Interviewer: Which surface of the target, holo-[acyl-carrier-protein] synthase from Rhodococcus sp. ABRD24, does this 65-residue minibinder cover?

The target is: MMSYMIGIGIDLVEVQGLKKALERTPILGPRLFGPSELDRSVESLAGCFAAKEALAKALGGGDLPWGDVEVIPLASGQPTLHLTGKVAARAHVLGVSKPHLTITHDGGFAAAIVLLEGERRGWR

The starting binder is: MIEVELSRNSIRILFSDDDEHKVYPAVRIGKDLSDEELRKAARILLSLLDELEKEYGIKVRFRVI

Predicted starting complex, target first:
């Protein structure tokens, strides 16, 4: 079966900038991240935030309800995206069958790329 | 092919194949990166793109502008 790229998104987050924002605004963490994500290092949180922003861009932009997106590591440690609610519905409308996520952090930055695999819809 | 362009304050993605060309809206970084920060950002983006190319076989080009 032929794979098709429905969308792609990328984001870059400065780790120190996120750390300062979380320290300045204590309610920000729970607003951006779920309980399972919050116990991670600030570098990992920057990666999660970059992943969520990259997903938003891959879906065509606009705000996402962050409660509908969770970054979940597999047993291997590989990060994955779990989509629910309005975000899952948006992905479905676009024809997404599989979201792909890569996250890296190094040198004070975290970056993520999201590639949305799906089936070509209608006329090219 | 995916081309990624990094500037001091933005990242842009361009996609092309035989029949289609797409330019995605620029992603703002939220600040102007210093020379050192730009080099670090380029390194991490190259690492991400190398992994993408290896895992999915998608040809990728990367430029700093």
């Amino acid at each position: 079966m032929m794979s098709y790229m429905i969308g792609i998104g990328i984001d870059l987050v400065e780790v120190q900038g996120l750390k300062k924002a979380l320290e300045r605004t204590p309610i920000l963490g729970p607003r951006l991240f779920g309980p399972s994500e919050l116990d991670r290092s600030v570098e990992s949180l920057a990666g999660c935030f970059a992943a969520k922003e990259a997903l938003a861009k891959a879906l065509g932009g606009g705000d996402l309800p962050w409660g509908d997106v969770e970054v979940i590591p597999l047993a291997s440690g590989q990060p994955t995206l779990h989509l629910t609610g309005k975000v899952a519905a948006r992905a479905h409308v676009l024809g997404v069958s599989k979201p792909h996520l890569t996250i890296t952090h190094d040198g004070g930055f975290a970056a993520a790329i999201v590639l949305l695999e799906g089936e070509r819809r209608g006329w090219r | 092919m995916i081309e990624v362009e990094l500037s001091r304050n933005s990242i842009r993605i361009l996609f092309s194949d035989d029949d289609e060309h797409k330019v995605y809206p620029a992603v703002r970084i939220g600040k102007d990166l210093s020379d050192e920060e730009l080099r670090k950002a380029a390194r991490i983006l190259l690492s991400l793109l190398d992994e993408l190319e290896k895992e999915y076989g998608i040809k990728v080009r990367f430029r700093v502008i």

Designer: Mostly a face of beta strands, where the target's hydrophobic Ile8, Ile10, Phe109 and Ile113 lie among polar residues such as Glu14 and Thr102. The binder covers it with strands, a loop and a helix. All structures and binding outcomes here are computed, not measured.

Interviewer: Does mutating the binder with Ile44Pro and Leu48Phe improve predicted binding?

Designer: No, it makes predicted binding far worse. In the starting helix, Ile44 rests on the target's Thr104, Phe109 and Ala111, and Leu48 on a patch including Thr102 and Ile113. The mutant has no reliable bound structure. Proline may disrupt the helix and phenylalanine may crowd the interface, but their effects can't be separated.

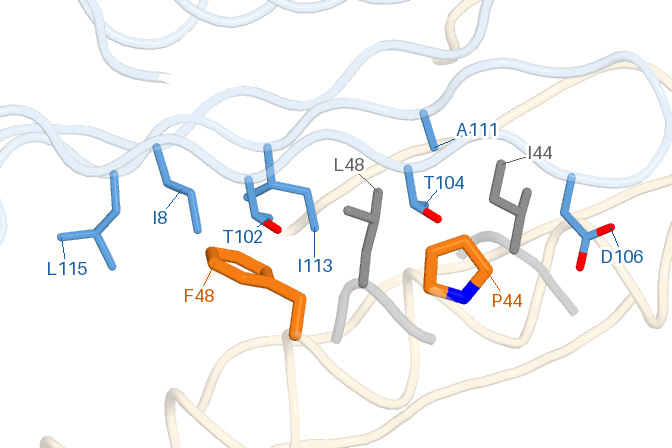
Ile44Pro and Leu48Phe near target Thr102, Thr104 and Ile113, with old side chains gray, new ones orange and target residues blue. Here and below, any dashes link polar atoms that lie close in one sampled model; the discussion ignores those that don't recur across predictions.

Interviewer: Is Leu52Thr expected to favour binding or disfavour it?

Designer: It favours it, and this mutant becomes the incumbent, the design that further mutations build on. Leucine lay against target Leu115, while threonine only grazes Thr102, Ile113 and Leu115. Elsewhere, binder Phe15 gains contact with target Ile8, binder Tyr24 hydrogen-bonds to that residue's backbone, and binder Leu48 reaches target Ile10. A smaller helix residue may let the binder settle closer.

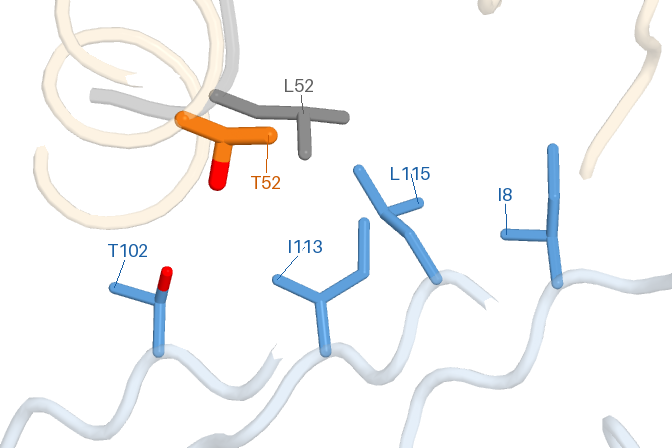
Leu52Thr beside target Thr102, Ile113 and Leu115.

Interviewer: Assess whether His21Asn damages binding.

Designer: It doesn't; predicted binding is stable, and the incumbent stays. Neither side chain at this third-strand position keeps a lasting contact with the target.

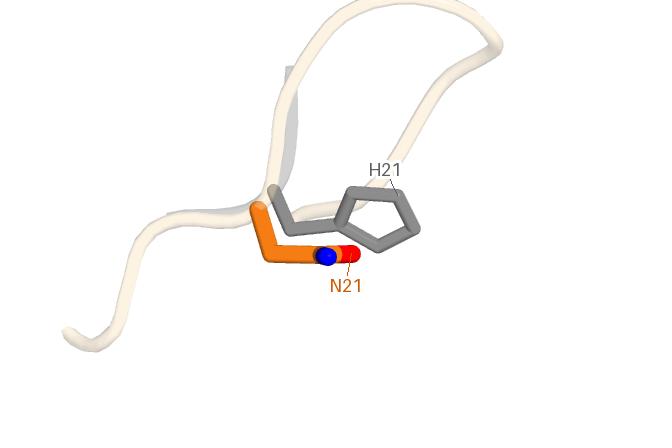
His21Asn, with no target residue near enough to draw.

Interviewer: Will the target be bound less tightly after Ile44Lys?

Designer: Yes, far less tightly, by prediction. The incumbent's Ile44 nestles against target Thr104, His105, Phe109, Ala110 and Ala111, whereas the mutant cannot be placed with confidence. Burying a charge there is probably costly.

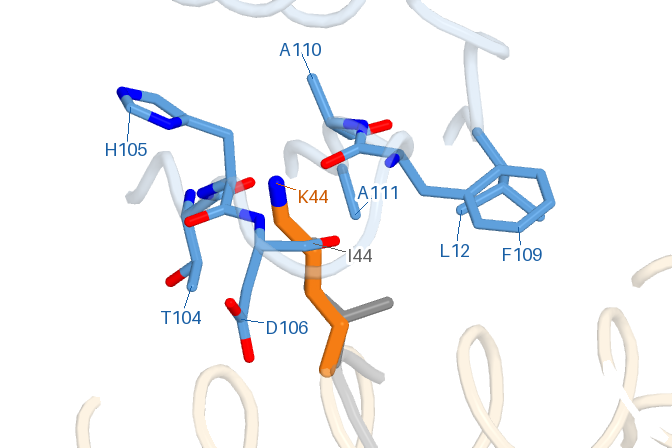
Ile44Lys laid onto the incumbent's pose, near target Thr104, Phe109 and Ala111.

Interviewer: What happens to predicted binding when the binder carries Ile13Val?

Designer: It probably stays level, so the incumbent stands. On the second strand, valine keeps isoleucine's contacts with target Ile8 and Ile10 and loses Gly9, which seems dispensable.

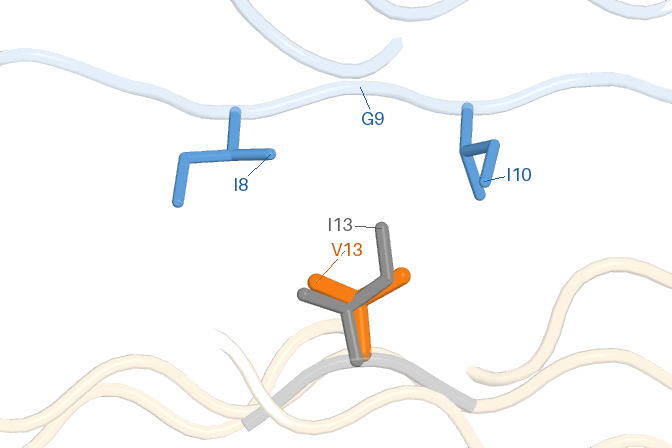
Ile13Val beside target Ile8, Gly9 and Ile10.

Interviewer: What happens if we go with Lys31Arg and Leu48Asn?

Designer: Modelled binding gets much weaker, and no convincing complex forms. The loop's Lys31 made a salt bridge with target Glu14, and binder Leu48 sat among target Ile10, Ile103 and Ile113. Arginine keeps the charge, so I suspect the polar asparagine, though this pair cannot establish that.

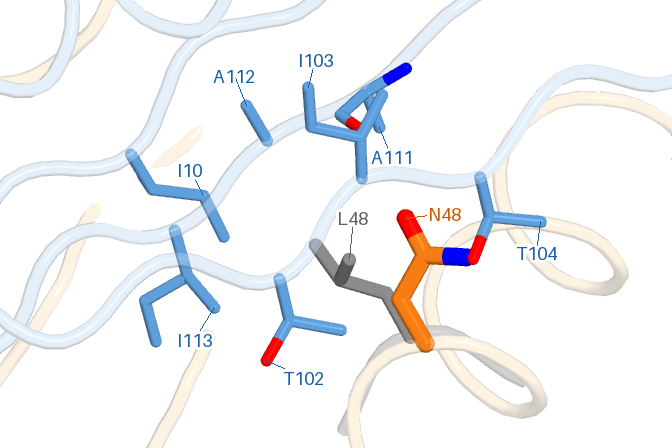
Leu48Asn laid onto the incumbent's pose, near target Ile10, Ile103 and Ile113.

Interviewer: Do Thr52Ala and Tyr56Leu together improve binding?

Designer: No, they're predicted to be roughly neutral, and neither is kept. Leucine covers target His100 and Leu115 as tyrosine did, and alanine, like threonine, only brushes the surface. Binder Phe15 loses its packing on target Ile8, and binder Tyr24 its backbone hydrogen bond, at no evident net cost.

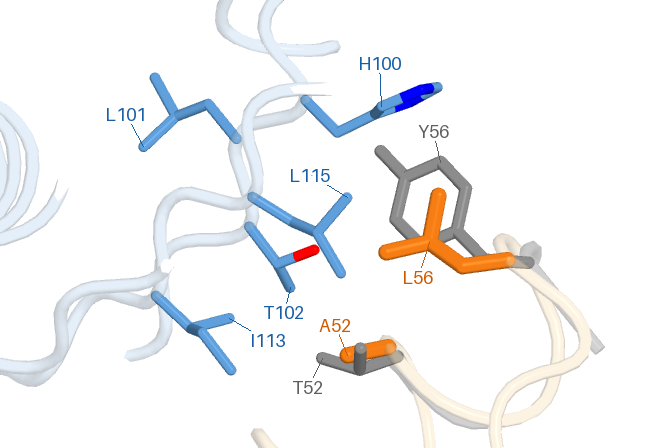
Thr52Ala and Tyr56Leu near target His100, Thr102 and Leu115.

Interviewer: Does Ile44Leu favour predicted binding or disfavour it?

Designer: Neither, it seems, so isoleucine stays. Leucine meets the same target patch and adds Asp106. A hydrophobic side chain of equal size apparently serves as well.

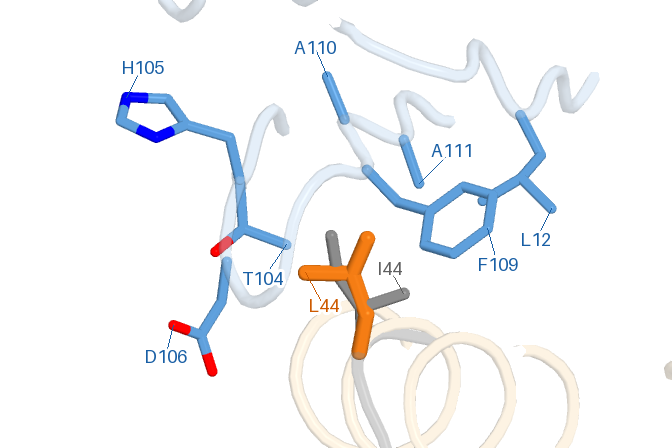
Ile44Leu beside target Thr104, Asp106 and Phe109.

Interviewer: Assess whether Ile2Thr damages binding.

Designer: It does; predicted binding suffers badly. The first strand's Ile2 leans on target Ile8, which threonine scarcely reaches. Binder Ile13 also loses target Ile8, and binder Ile44 trades target Ala110 and Ala111 for Asp106. New contacts with target Leu115 don't compensate, suggesting that hydrophobic cover from position 2 matters.

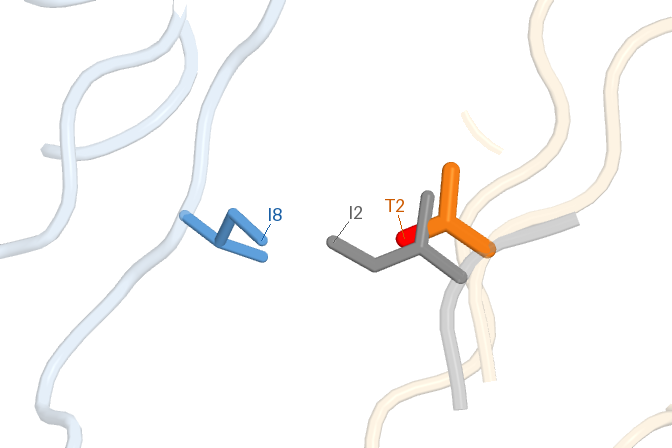
Ile2Thr near target Ile8, with the old binder laid onto the new pose.

Interviewer: Will the target be bound less tightly after Leu33Tyr and Arg43His?

Designer: Yes, the prediction is much less tightly, with no dependable placement. The loop's Leu33 touched target Phe109, and the helix's Arg43 formed a salt bridge with target Asp106. Tyrosine may be too bulky, and histidine is shorter than arginine and mostly uncharged, but neither mutation is isolated.

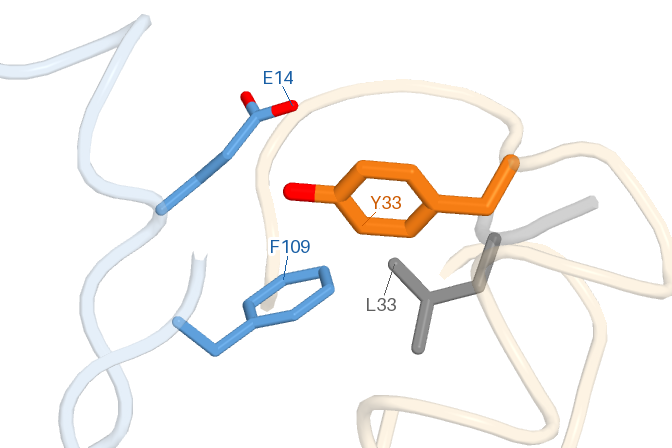
Leu33Tyr near target Glu14 and Phe109.

Interviewer: What happens to predicted binding when the binder carries Glu37Lys?

Designer: It probably deteriorates, and sharply. The helix's Glu37 lies against target Phe109, close to the like charge of target Glu14. Lysine might seem a natural partner for that charge, yet the mutant has no trustworthy bound arrangement. The contacts don't explain the loss.

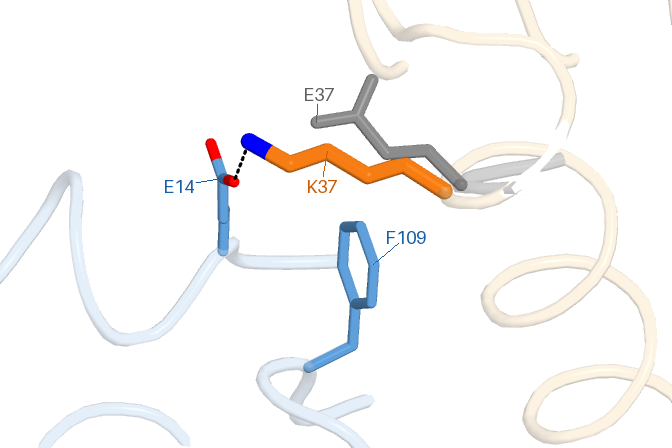
Glu37Lys near target Glu14 and Phe109.

Interviewer: What happens if we go with Lys22Leu and Leu48Asn?

Designer: Computed binding gets far weaker, and the binder shifts. Position 22, on the third strand, loses a faint contact with target Ile6. Asn48 abandons leucine's whole patch and merely skims target Ile8, while binder Lys40 loses target Phe109. Both mutants carrying Leu48Asn fare badly, which suggests this site needs a hydrophobic residue.

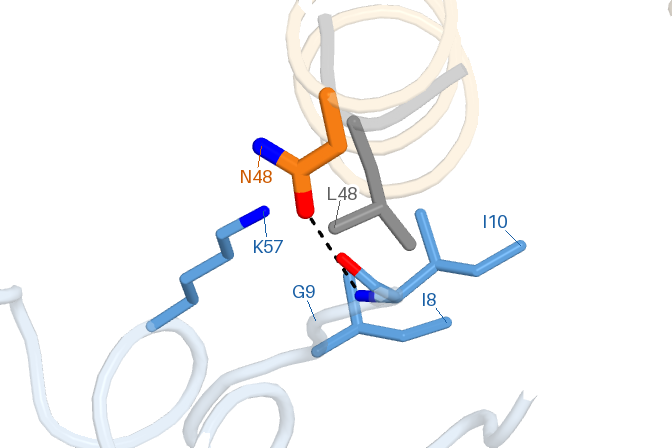
Leu48Asn near target Ile8, Ile10 and Lys57, with the old binder laid onto the new pose.

Interviewer: Does Glu37Ile improve binding?

Designer: No, it makes predicted binding far worse. Isoleucine removes the like charge near target Glu14 and could in principle lie against Phe109, but no credible complex emerges. Glutamate beats both a positive and a hydrophobic replacement, for reasons the contacts leave open.

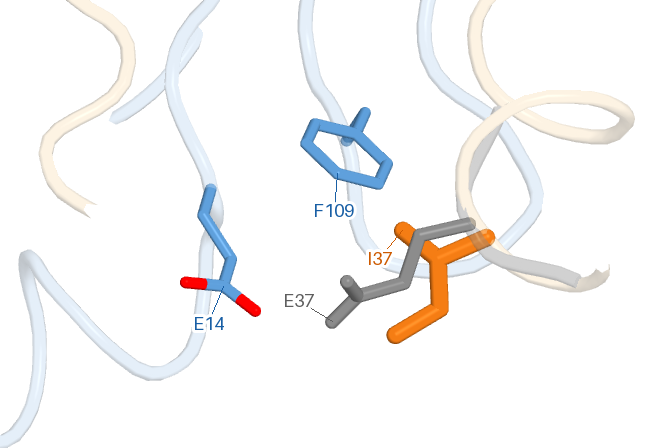
Glu37Ile near target Glu14 and Phe109.

Interviewer: Is Arg43Gln predicted to favour binding or disfavour it?

Designer: Neither, it seems, and arginine stays. Glutamine gives up the salt bridge to target Asp106 and finds no regular partner. That bridge apparently adds little, perhaps because water competes for the charges.

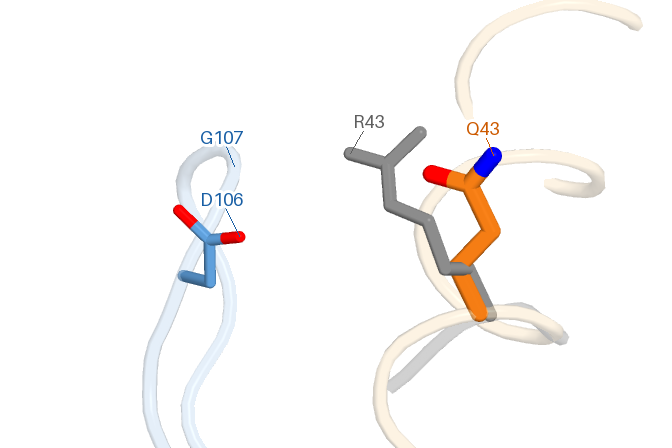
Arg43Gln near target Asp106 and Gly107.

Interviewer: Assess whether Glu20Trp damages binding.

Designer: It doesn't; modelled binding is stable, leaving the incumbent in place. On the third strand, glutamate grazes target Tyr4, and tryptophan grazes Met5 instead. Binder Ile44 picks up target Asp106, but the large new ring seems to find little to cover.

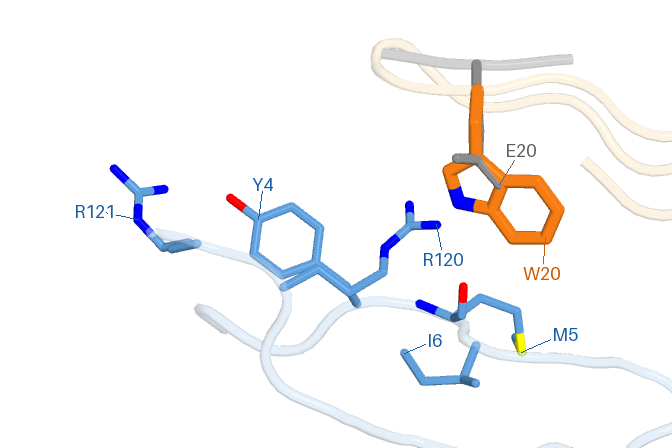
Glu20Trp near target Tyr4, Met5 and Arg120.

Interviewer: Will the target be bound less tightly after Glu55Arg and Ile65Gln?

Designer: No, it's predicted to be bound more tightly, and both mutations join the incumbent. The helix's Glu55 hydrogen-bonded to target Gln78, whereas arginine lies against it. The binder's terminal position 65 has no consistent contact either way, and binder Ile13 loses target Gly9. These changes don't clearly explain the gain or show which mutation brings it.

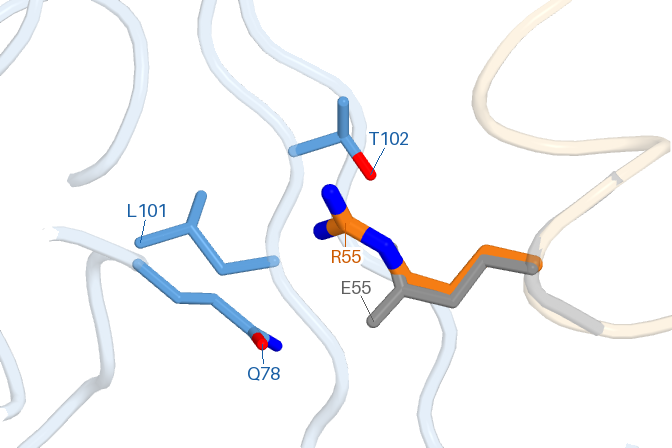
Glu55Arg near target Gln78, Leu101 and Thr102.

Interviewer: What happens to predicted binding when the binder carries Ile13Val and Thr52Ala?

Designer: It probably deteriorates, so the pair is dropped. Valine still meets target Ile8 and Ile10, and alanine still meets Ile113. Despite some new contacts elsewhere, binder Phe15 loses target Ile8 and binder Leu48 loses target Ile10. Both contacts arrived with Thr52, so threonine may help seat the binder, although alanine was tolerated alongside Tyr56Leu.

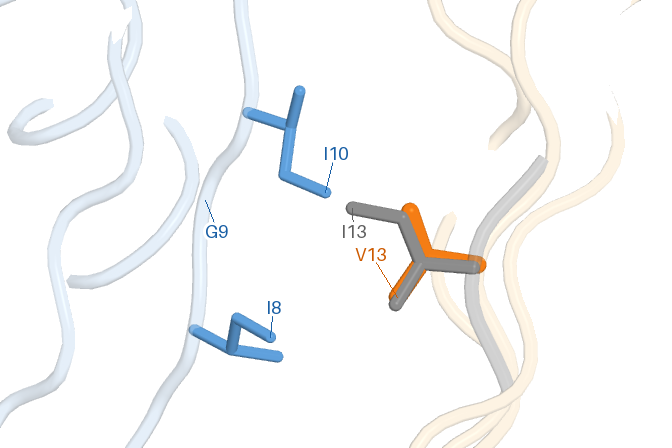
Ile13Val near target Ile8, Gly9 and Ile10.

Interviewer: What happens if we go with Ile13Val and Ile44Val?

Designer: Predicted binding improves, and this becomes the incumbent. Val13 keeps target Ile10 but lets go of Ile8. Val44 adds target His105 and Ala111 to Thr104, Asp106 and Phe109, while binder Ala41 reaches target Phe109 and binder Leu45 reaches target Leu12. Smaller side chains may let the helix sit closer. Ile13Val alone was neutral in an earlier incumbent, but Ile44Val is never isolated, so the credit belongs to the pair.

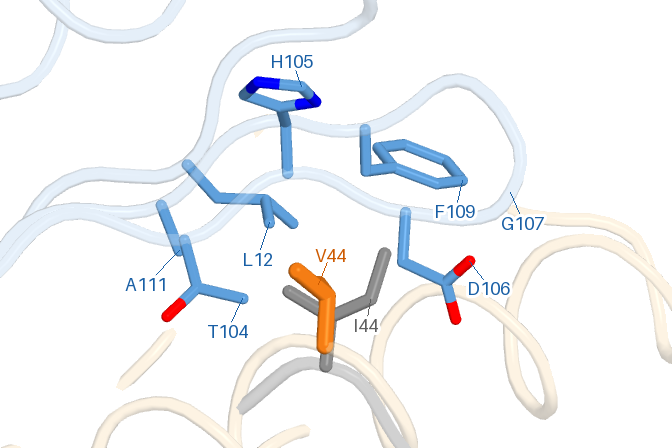
Ile44Val near target Thr104, His105, Phe109 and Ala111.

Interviewer: Which design is best overall?

Designer: That one, carrying Ile13Val, Ile44Val, Leu52Thr, Glu55Arg and Ile65Gln. It is predicted to bind far better than the start, with a confidently modelled interface.

Its sequence is: MIEVELSRNSIRVLFSDDDEHKVYPAVRIGKDLSDEELRKAARVLLSLLDETEKRYGIKVRFRVQ

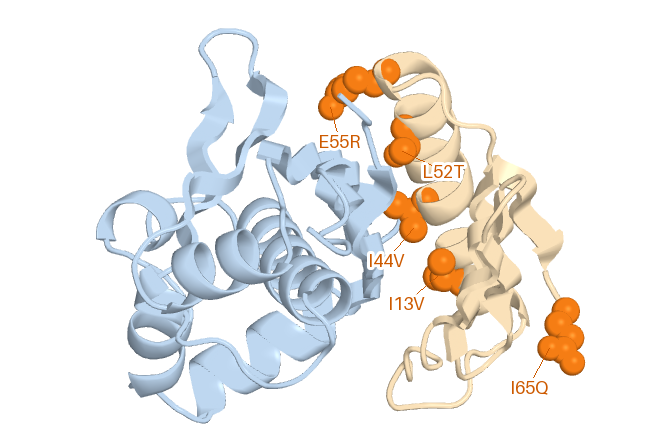
The final complex, with the target pale blue, the binder pale orange and side chains that differ from the start as orange spheres.

Interviewer: So what does this target want from a binder?

Designer: The predictions favour closely fitting hydrophobic cover for its strands. On the binder's helix, that means a modest aliphatic residue at 44 against target Phe109 and Ala111, leucine at 48 against target Ile10 and Ile113, and threonine over leucine at 52. On the binder's strands, they favour isoleucine at 2 against target Ile8, and accept isoleucine or valine at 13. Arginine at 55 and glutamine at 65 are favoured as a pair, while binder positions 20, 21 and 43 tolerate the replacements tried.

They disfavour lysine at 44, threonine at 2, and lysine or isoleucine in place of the binder's Glu37, however awkward its charge looks. On the weaker evidence of paired mutations, they also argue against proline at 44, asparagine or phenylalanine at 48, and tyrosine at 33.